# Substitutions in a minibinder against the bacterial ATP synthase epsilon chain

The binder covers a surface of the bacterial ATP synthase epsilon chain built mostly from β-strands, where hydrophobic side chains lie among polar residues and beside short loops. The second and third helices of the 90-residue minibinder rest across it.

Target sequence: MATLHLKIVTPEQLFLEEDVEAVNVQTSEGELGILPHHANLMARLSPGELRIKKGSKEDRLASGGGFLQMVDNNLTIMTDLAVSEENINEKAVEEALKRAQEALKQKQTLSDEEYATTLAIIEKSAAQLKIKRRHRKNY

Starting binder: MTVEEVIKGFRETRESLLRLKAKMEKNPVTKEDPEELLRLPNRQYELYLEEIEVIKKEKIPPETLRELKKAARRLFQAMQDAFDVVAAKR

Predicted starting complex, target first:
Amino acid sequence: MATLHLKIVTPEQLFLEEDVEAVNVQTSEGELGILPHHANLMARLSPGELRIKKGSKEDRLASGGGFLQMVDNNLTIMTDLAVSEENINEKAVEEALKRAQEALKQKQTLSDEEYATTLAIIEKSAAQLKIKRRHRKNY
Amino acid sequence: MTVEEVIKGFRETRESLLRLKAKMEKNPVTKEDPEELLRLPNRQYELYLEEIEVIKKEKIPPETLRELKKAARRLFQAMQDAFDVVAAKR
């Protein structure tokens, strides 16, 4: 059973390091599935769902934007958000989303940097809520 | 590394990335541009690991912690912008 070495890093922590059988990520060019011994690649990560297959289990994470690189069977994902589905605090995420949306109503008071940060918060919040609010039923 | 060295590392890496981004915006992409894009993300990864270790080892003054987080965030944003330039040229 082939595996690749996965590392997921945020500015705050090494979120995860383990050998896995498959990773599905959202990229600027669409969803990408990465299997063991995939060719070397680099891609921009889009905020969204990140899925990790280990044996019969598939874990789901909400990820922010960032980037990834695959080199010599090592997949490194650098992102500003990584949170397991079960650890998403829906109320806190809704409050962060509401605050960011209110900040955009006064966008002319935001620097370019503040504006980009506010949009990133909105995107990360949307990704988390989408995952938390999906139904467990497979369709 | 000290917290000041990590902050400086984030800032220097961002400066290198901004120069690469500007080059790519004004010129045709060269074979060397992809190699630089591999090297700079690897450096960012190393700095994240150093940041994590520094925060574990030391009680960092609140103002210094804010400066550290700001430097890290600015590099992160610059890296995403550089990847957007590469995507636009494909």

All structures and binding effects described here come from computation rather than experiment. Each variant is made from, and compared with, the current lead, initially the starting binder.

## 1. Y45W + Q80E

Y45W + Q80E is predicted to bind far more weakly. In the lead, Y45 lies on target K7, V9, T76 and M78, and Q80 makes a backbone hydrogen bond with target R44. The variant cannot be placed reliably, so neither substitution can be singled out.

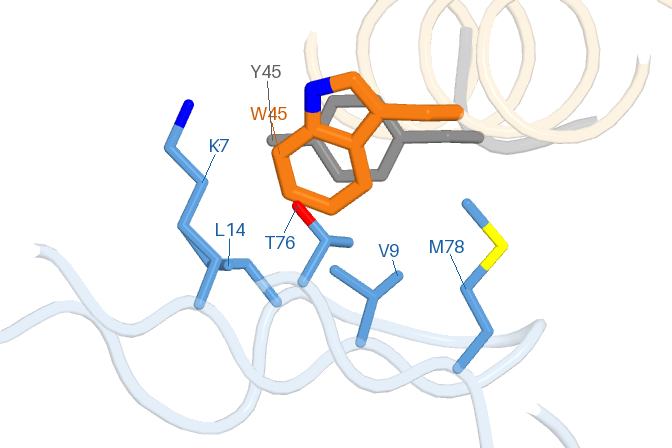
Y45W, with the old side chain gray, the new one orange, and target K7, V9, L14, T76 and M78 blue. Here and below, any dashes link polar atoms that lie close in one sampled model; the discussion ignores those that don't recur across predictions.

## 2. N42K + F76M + Q80M

N42K + F76M + Q80M comes out ahead in the prediction and becomes the current lead. Binder residue 76 trades target G65 and D80 for F67 and M78, plausibly better company for a hydrophobic side chain. That may outweigh the hydrogen bonds to target Q69 and R44 lost at the other two positions.

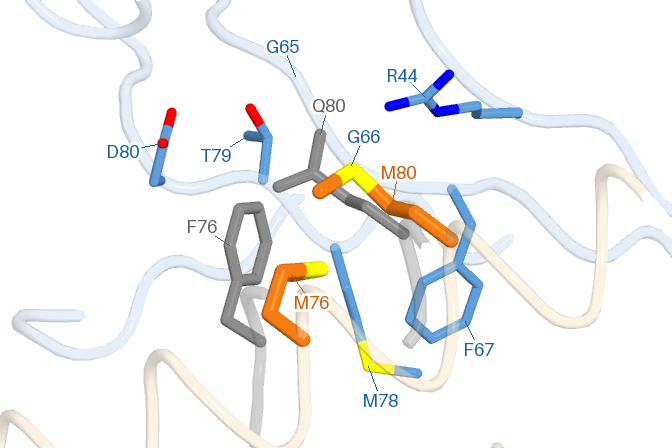
F76M and Q80M near target R44, G66, F67 and M78.

## 3. F83L

F83L is predicted to bind more tightly and is carried forward. The phenylalanine touches target M42, A43, R44 and F67, whereas leucine keeps only M42 and F67. The smaller side chain presumably fits this hydrophobic pair more comfortably.

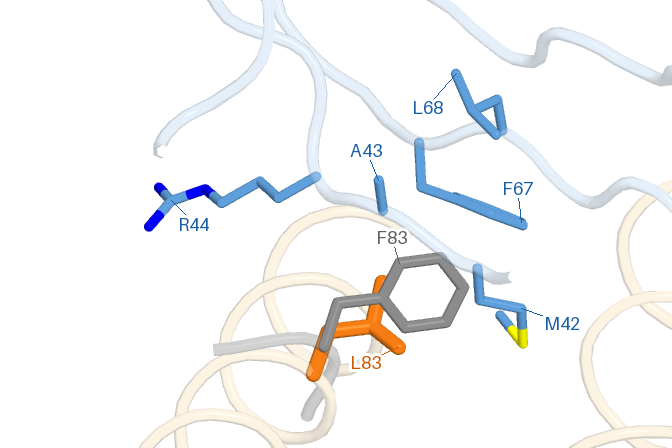
F83L beside target M42, A43, R44 and F67.

## 4. L49Y + I55V

L49Y + I55V falls behind in the prediction. Binder L49 only grazes target V9, and tyrosine adds equally faint contacts with K7 and L14. Position 55 has no persistent partner either way, and the contacts leave the setback largely unexplained.

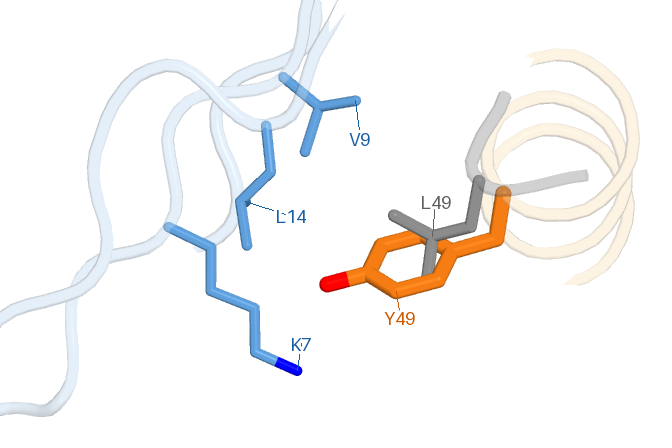
L49Y near target K7, V9 and L14.

## 5. Q44F + Y45D + L83Q

With Q44F + Y45D + L83Q, predicted binding is much weaker, and no dependable model of the complex emerges. The three original residues together cover target V9, M42, F67 and M78. Aspartate and glutamine are probably poor covers for such nonpolar surface.

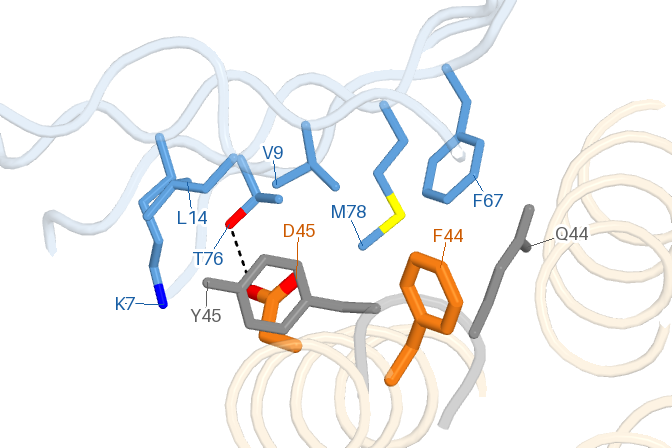
Y45D and Q44F with target K7, V9, F67 and M78.

## 6. Y45N + I52L + M79V

Y45N + I52L + M79V comes out far behind in the prediction. The short N45 still reaches target T76 and M78 but loses K7 and V9, a plausible cost. Binder residue 52 shifts from target E12 and Q13 to Q13 and L14, while V79 stays on target F67.

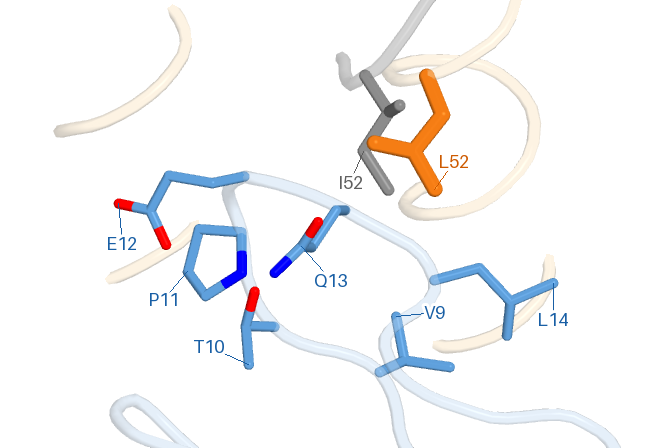
I52L along target residues V9 to L14.

## 7. L38H

L38H leaves predicted binding essentially unchanged and is not kept. Leucine brushes target Q69 and V71 in this model, and histidine settles against V71. The closer contact brings no evident benefit, which suggests some latitude here.

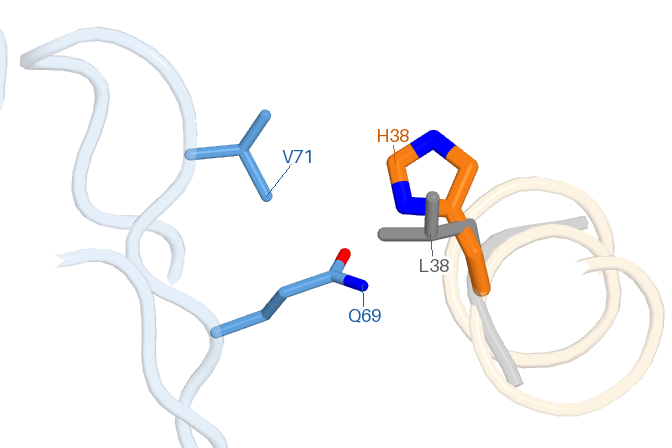
L38H beside target Q69 and V71.

## 8. P41A + M80Q

P41A + M80Q is predicted to bind more tightly and takes over as the current lead. Alanine keeps only target F67 of the proline's three partners, M42, F67 and Q69, but generally suits a helix better. The restored Q80 lies against target R44 and G66 as methionine does, adding a hydrogen bond to the G66 backbone. Either substitution could supply the gain.

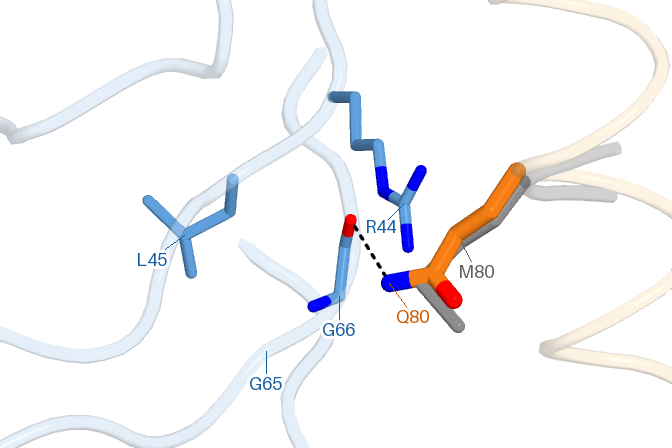
M80Q with target R44, L45, G65 and G66.

## 9. L38M + Y45W + D84E

The prediction puts L38M + Y45W + D84E far behind. M38 loses target V71, but W45 keeps the tyrosine's partners and E84 preserves the salt bridge to target R44, so the contacts explain little. Both variants with W45 fare badly, hinting that its ring is too bulky.

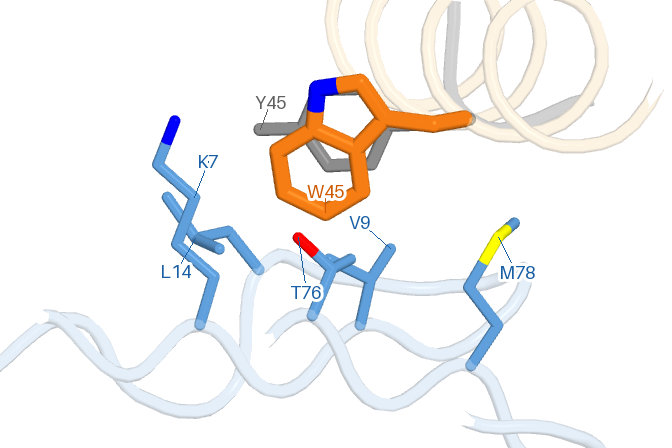
Y45W against target K7, V9, T76 and M78.

## 10. M76F

M76F alone is predicted to bind far more weakly. Methionine lies on target G66, F67 and M78; the ring keeps G66 but exchanges the others for G65, T79 and D80. A flexible chain apparently reaches hydrophobic surface that the rigid ring misses, supporting a role for F76M in variant 2.

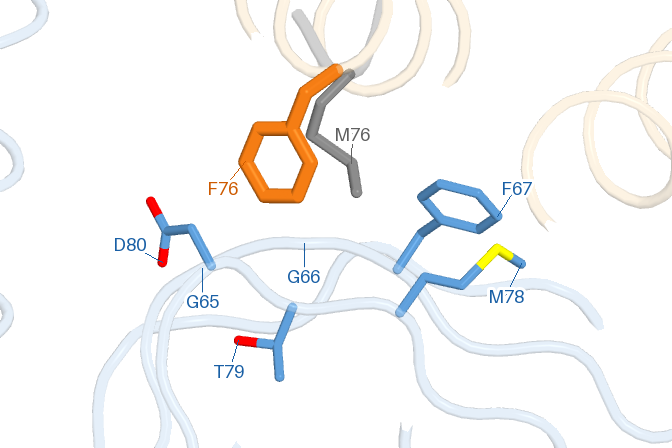
M76F among target G65, G66, F67, M78, T79 and D80.

## 11. Q44M + L83F

Q44M + L83F also comes out far behind in the prediction. Binder residue 44 keeps target M78 but loses F67, while F83 spreads back onto target A43 and R44. This agrees with the preference for leucine in variant 3, although Q44M may share the cost.

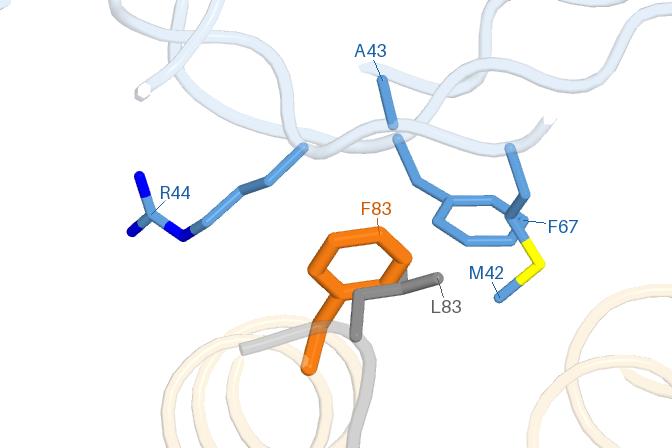
L83F beside target M42, A43, R44 and F67.

## 12. Y48M + D84W

Y48M + D84W is about level in the prediction, and the lead stands. Methionine covers the same target residues as tyrosine: V9, T10, P11 and M78. W84 replaces the salt bridge to target R44 with packing. Neither the tyrosine ring nor the charge seems essential, unless the two effects cancel.

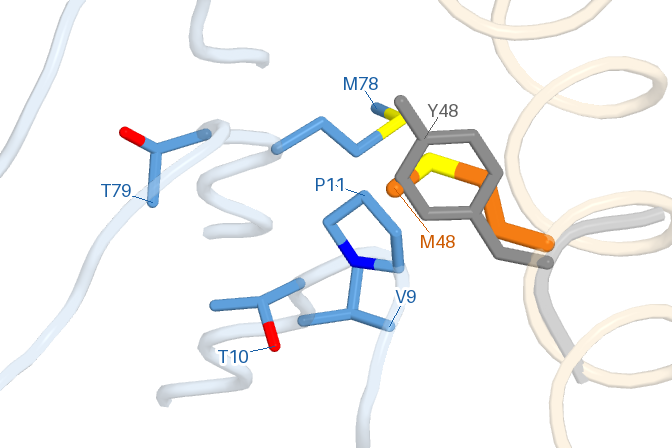
Y48M over target V9, T10, P11 and M78.

## 13. E51V

E51V makes little difference to predicted binding and is not adopted. Glutamate rests on target P11, which valine hardly reaches, and binder Y45 gains a hydrogen bond to target K7. The contact from position 51 seems to matter little.

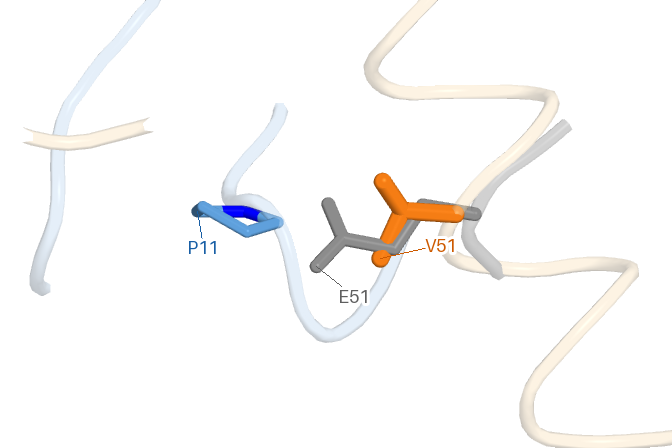
E51V next to target P11.

## 14. K69A + M76F + Q80E

K69A + M76F + Q80E is predicted to bind much more weakly, with no trustworthy placement on the target. In the lead, K69 merely skims target E12, but M76F is already costly alone. Glutamate at 80 also lacks the amide that probably donates the hydrogen bond to the target G66 backbone.

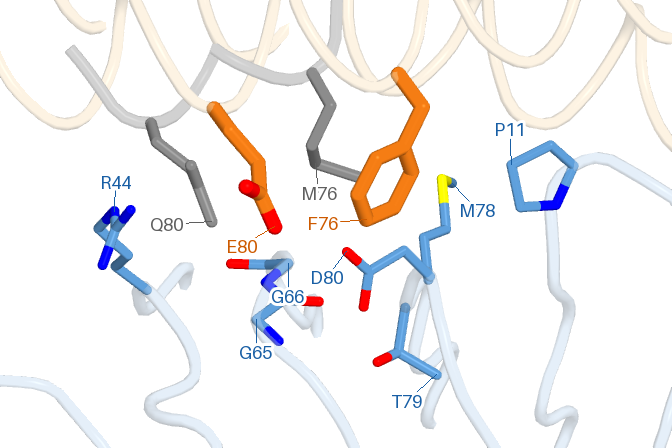
M76F and Q80E near target R44, G65, G66 and M78.

## 15. K42N + A72R + R74K

K42N + A72R + R74K comes out ahead in the prediction, and all three enter the current lead. Two binder positions without stable partners now engage: N42 regains its hydrogen bond to target Q69, and R72 leans on target P11. Binder R73 also picks up target A116. Together these may outweigh the lost salt bridge from R74 to target E113.

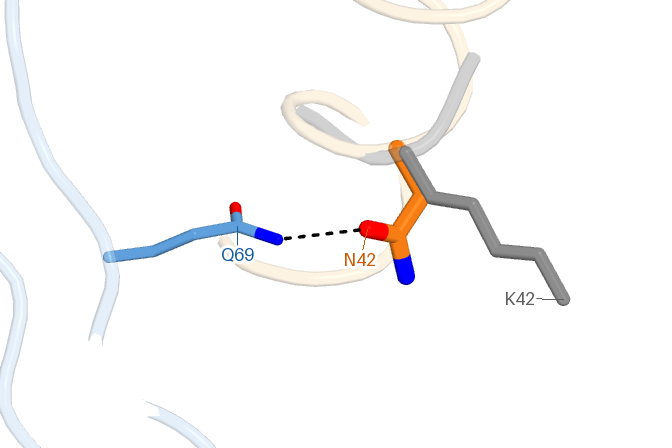
K42N beside target Q69.

## 16. Y45L + Q80M

For Y45L + Q80M, predicted binding is about the same, so the lead is retained. Leucine gives up target K7 but still covers V9, T76 and M78, suggesting that hydrophobic coverage matters more than the tyrosine's hydrogen bond. M80 lies against target R44 and G66 without glutamine's hydrogen bond.

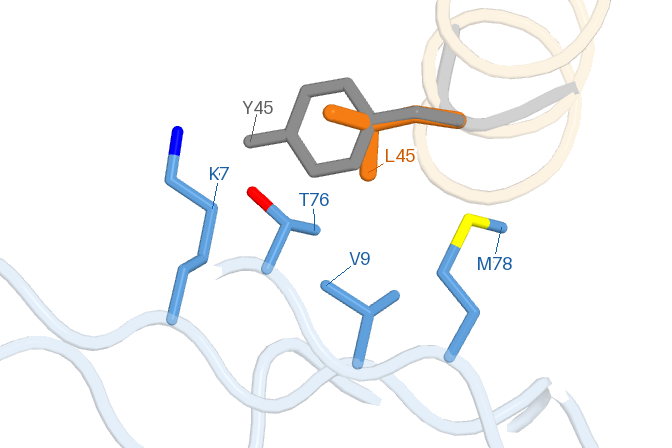
Y45L with target K7, V9, T76 and M78.

## 17. Q80M + L83F

Q80M + L83F is predicted to bind more weakly. M80 again forgoes the hydrogen bond to target G66, and F83 adds target A43 to M42 and F67. Given variants 3 and 16, the phenylalanine is the likelier cause.

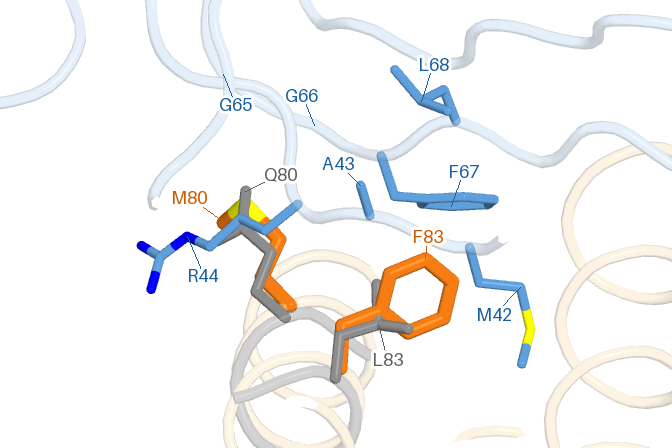
L83F and Q80M near target M42, A43, R44, G66 and F67.

## 18. L37S + Q44Y + Y45D

L37S + Q44Y + Y45D lands far behind in the prediction, and the binder shifts on the target. S37 nearly loses target M42, while Y44 keeps target F67 and M78. D45 forms a salt bridge with target K7 but leaves V9 and T76. The new charge pair apparently cannot repay the lost packing.

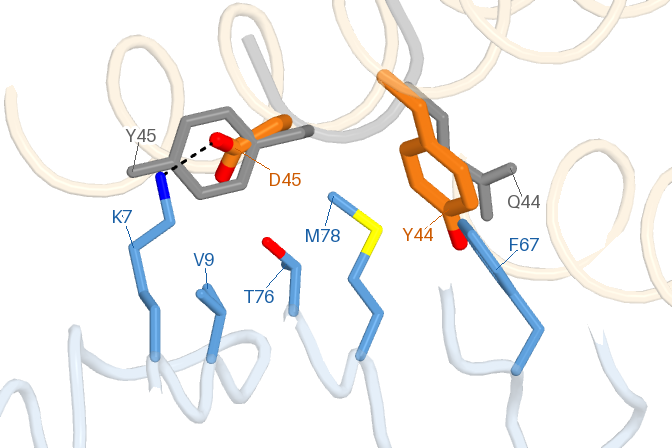
Y45D and Q44Y with target K7, V9, F67, T76 and M78.

## 19. I52R + M79F

I52R + M79F is predicted to bind far more weakly. In the lead, I52 rests on the target's P11, E12 and Q13, and M79 on target F67. Both replacements are larger and might crowd the interface, but the modelled complex is too uncertain to say.

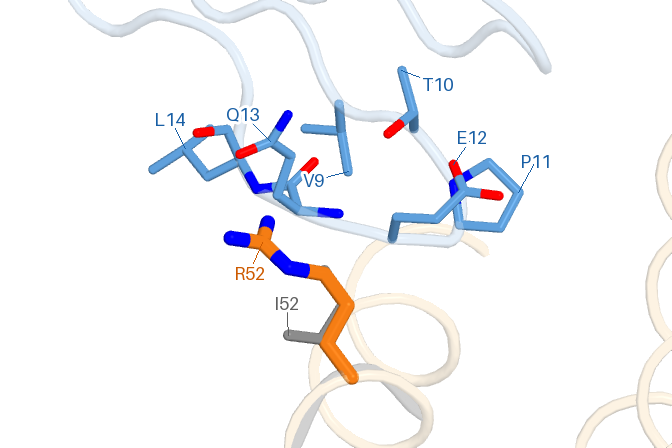
I52R, laid onto the current lead's pose, beside target V9 to L14.

## What the target wants from a binder

Variant 15 is the best overall and is predicted to bind far more tightly than the start, from which it differs by P41A + A72R + R74K + F76M + F83L.

Final binder: MTVEEVIKGFRETRESLLRLKAKMEKNPVTKEDPEELLRLANRQYELYLEEIEVIKKEKIPPETLRELKKARRKLMQAMQDALDVVAAKR

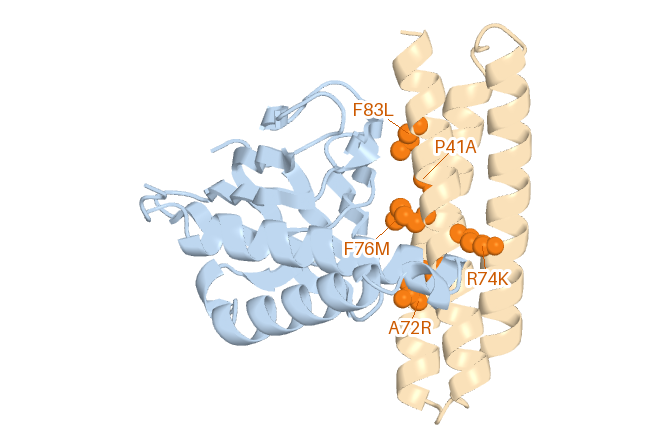
The final complex, with the target pale blue, the binder pale orange and side chains that differ from the start as orange spheres.

The predictions favor well-fitted hydrophobic cover over target V9, M42, F67 and M78. The clearest preferences are on the binder's third helix, where methionine at 76 and leucine at 83 each beat phenylalanine in a single substitution. Both join binder A41, Q44 and M79 around target F67. On the second helix, position 45 favors tyrosine, with leucine apparently tolerated, while tyrosine or methionine at 48 and isoleucine at 52 cover the target's V9 to Q13 stretch.

Around this core, the favored design pairs binder N42 with target Q69, Q80 with the target G66 backbone, R73 with target E113, and D84 with target R44, though no variant isolates their value.

Besides phenylalanine at 76 or 83, the predictions argue against aspartate, asparagine or tryptophan at binder position 45, glutamate at 80, and I52R paired with M79F. These further warnings are less certain, because they rest on combined substitutions.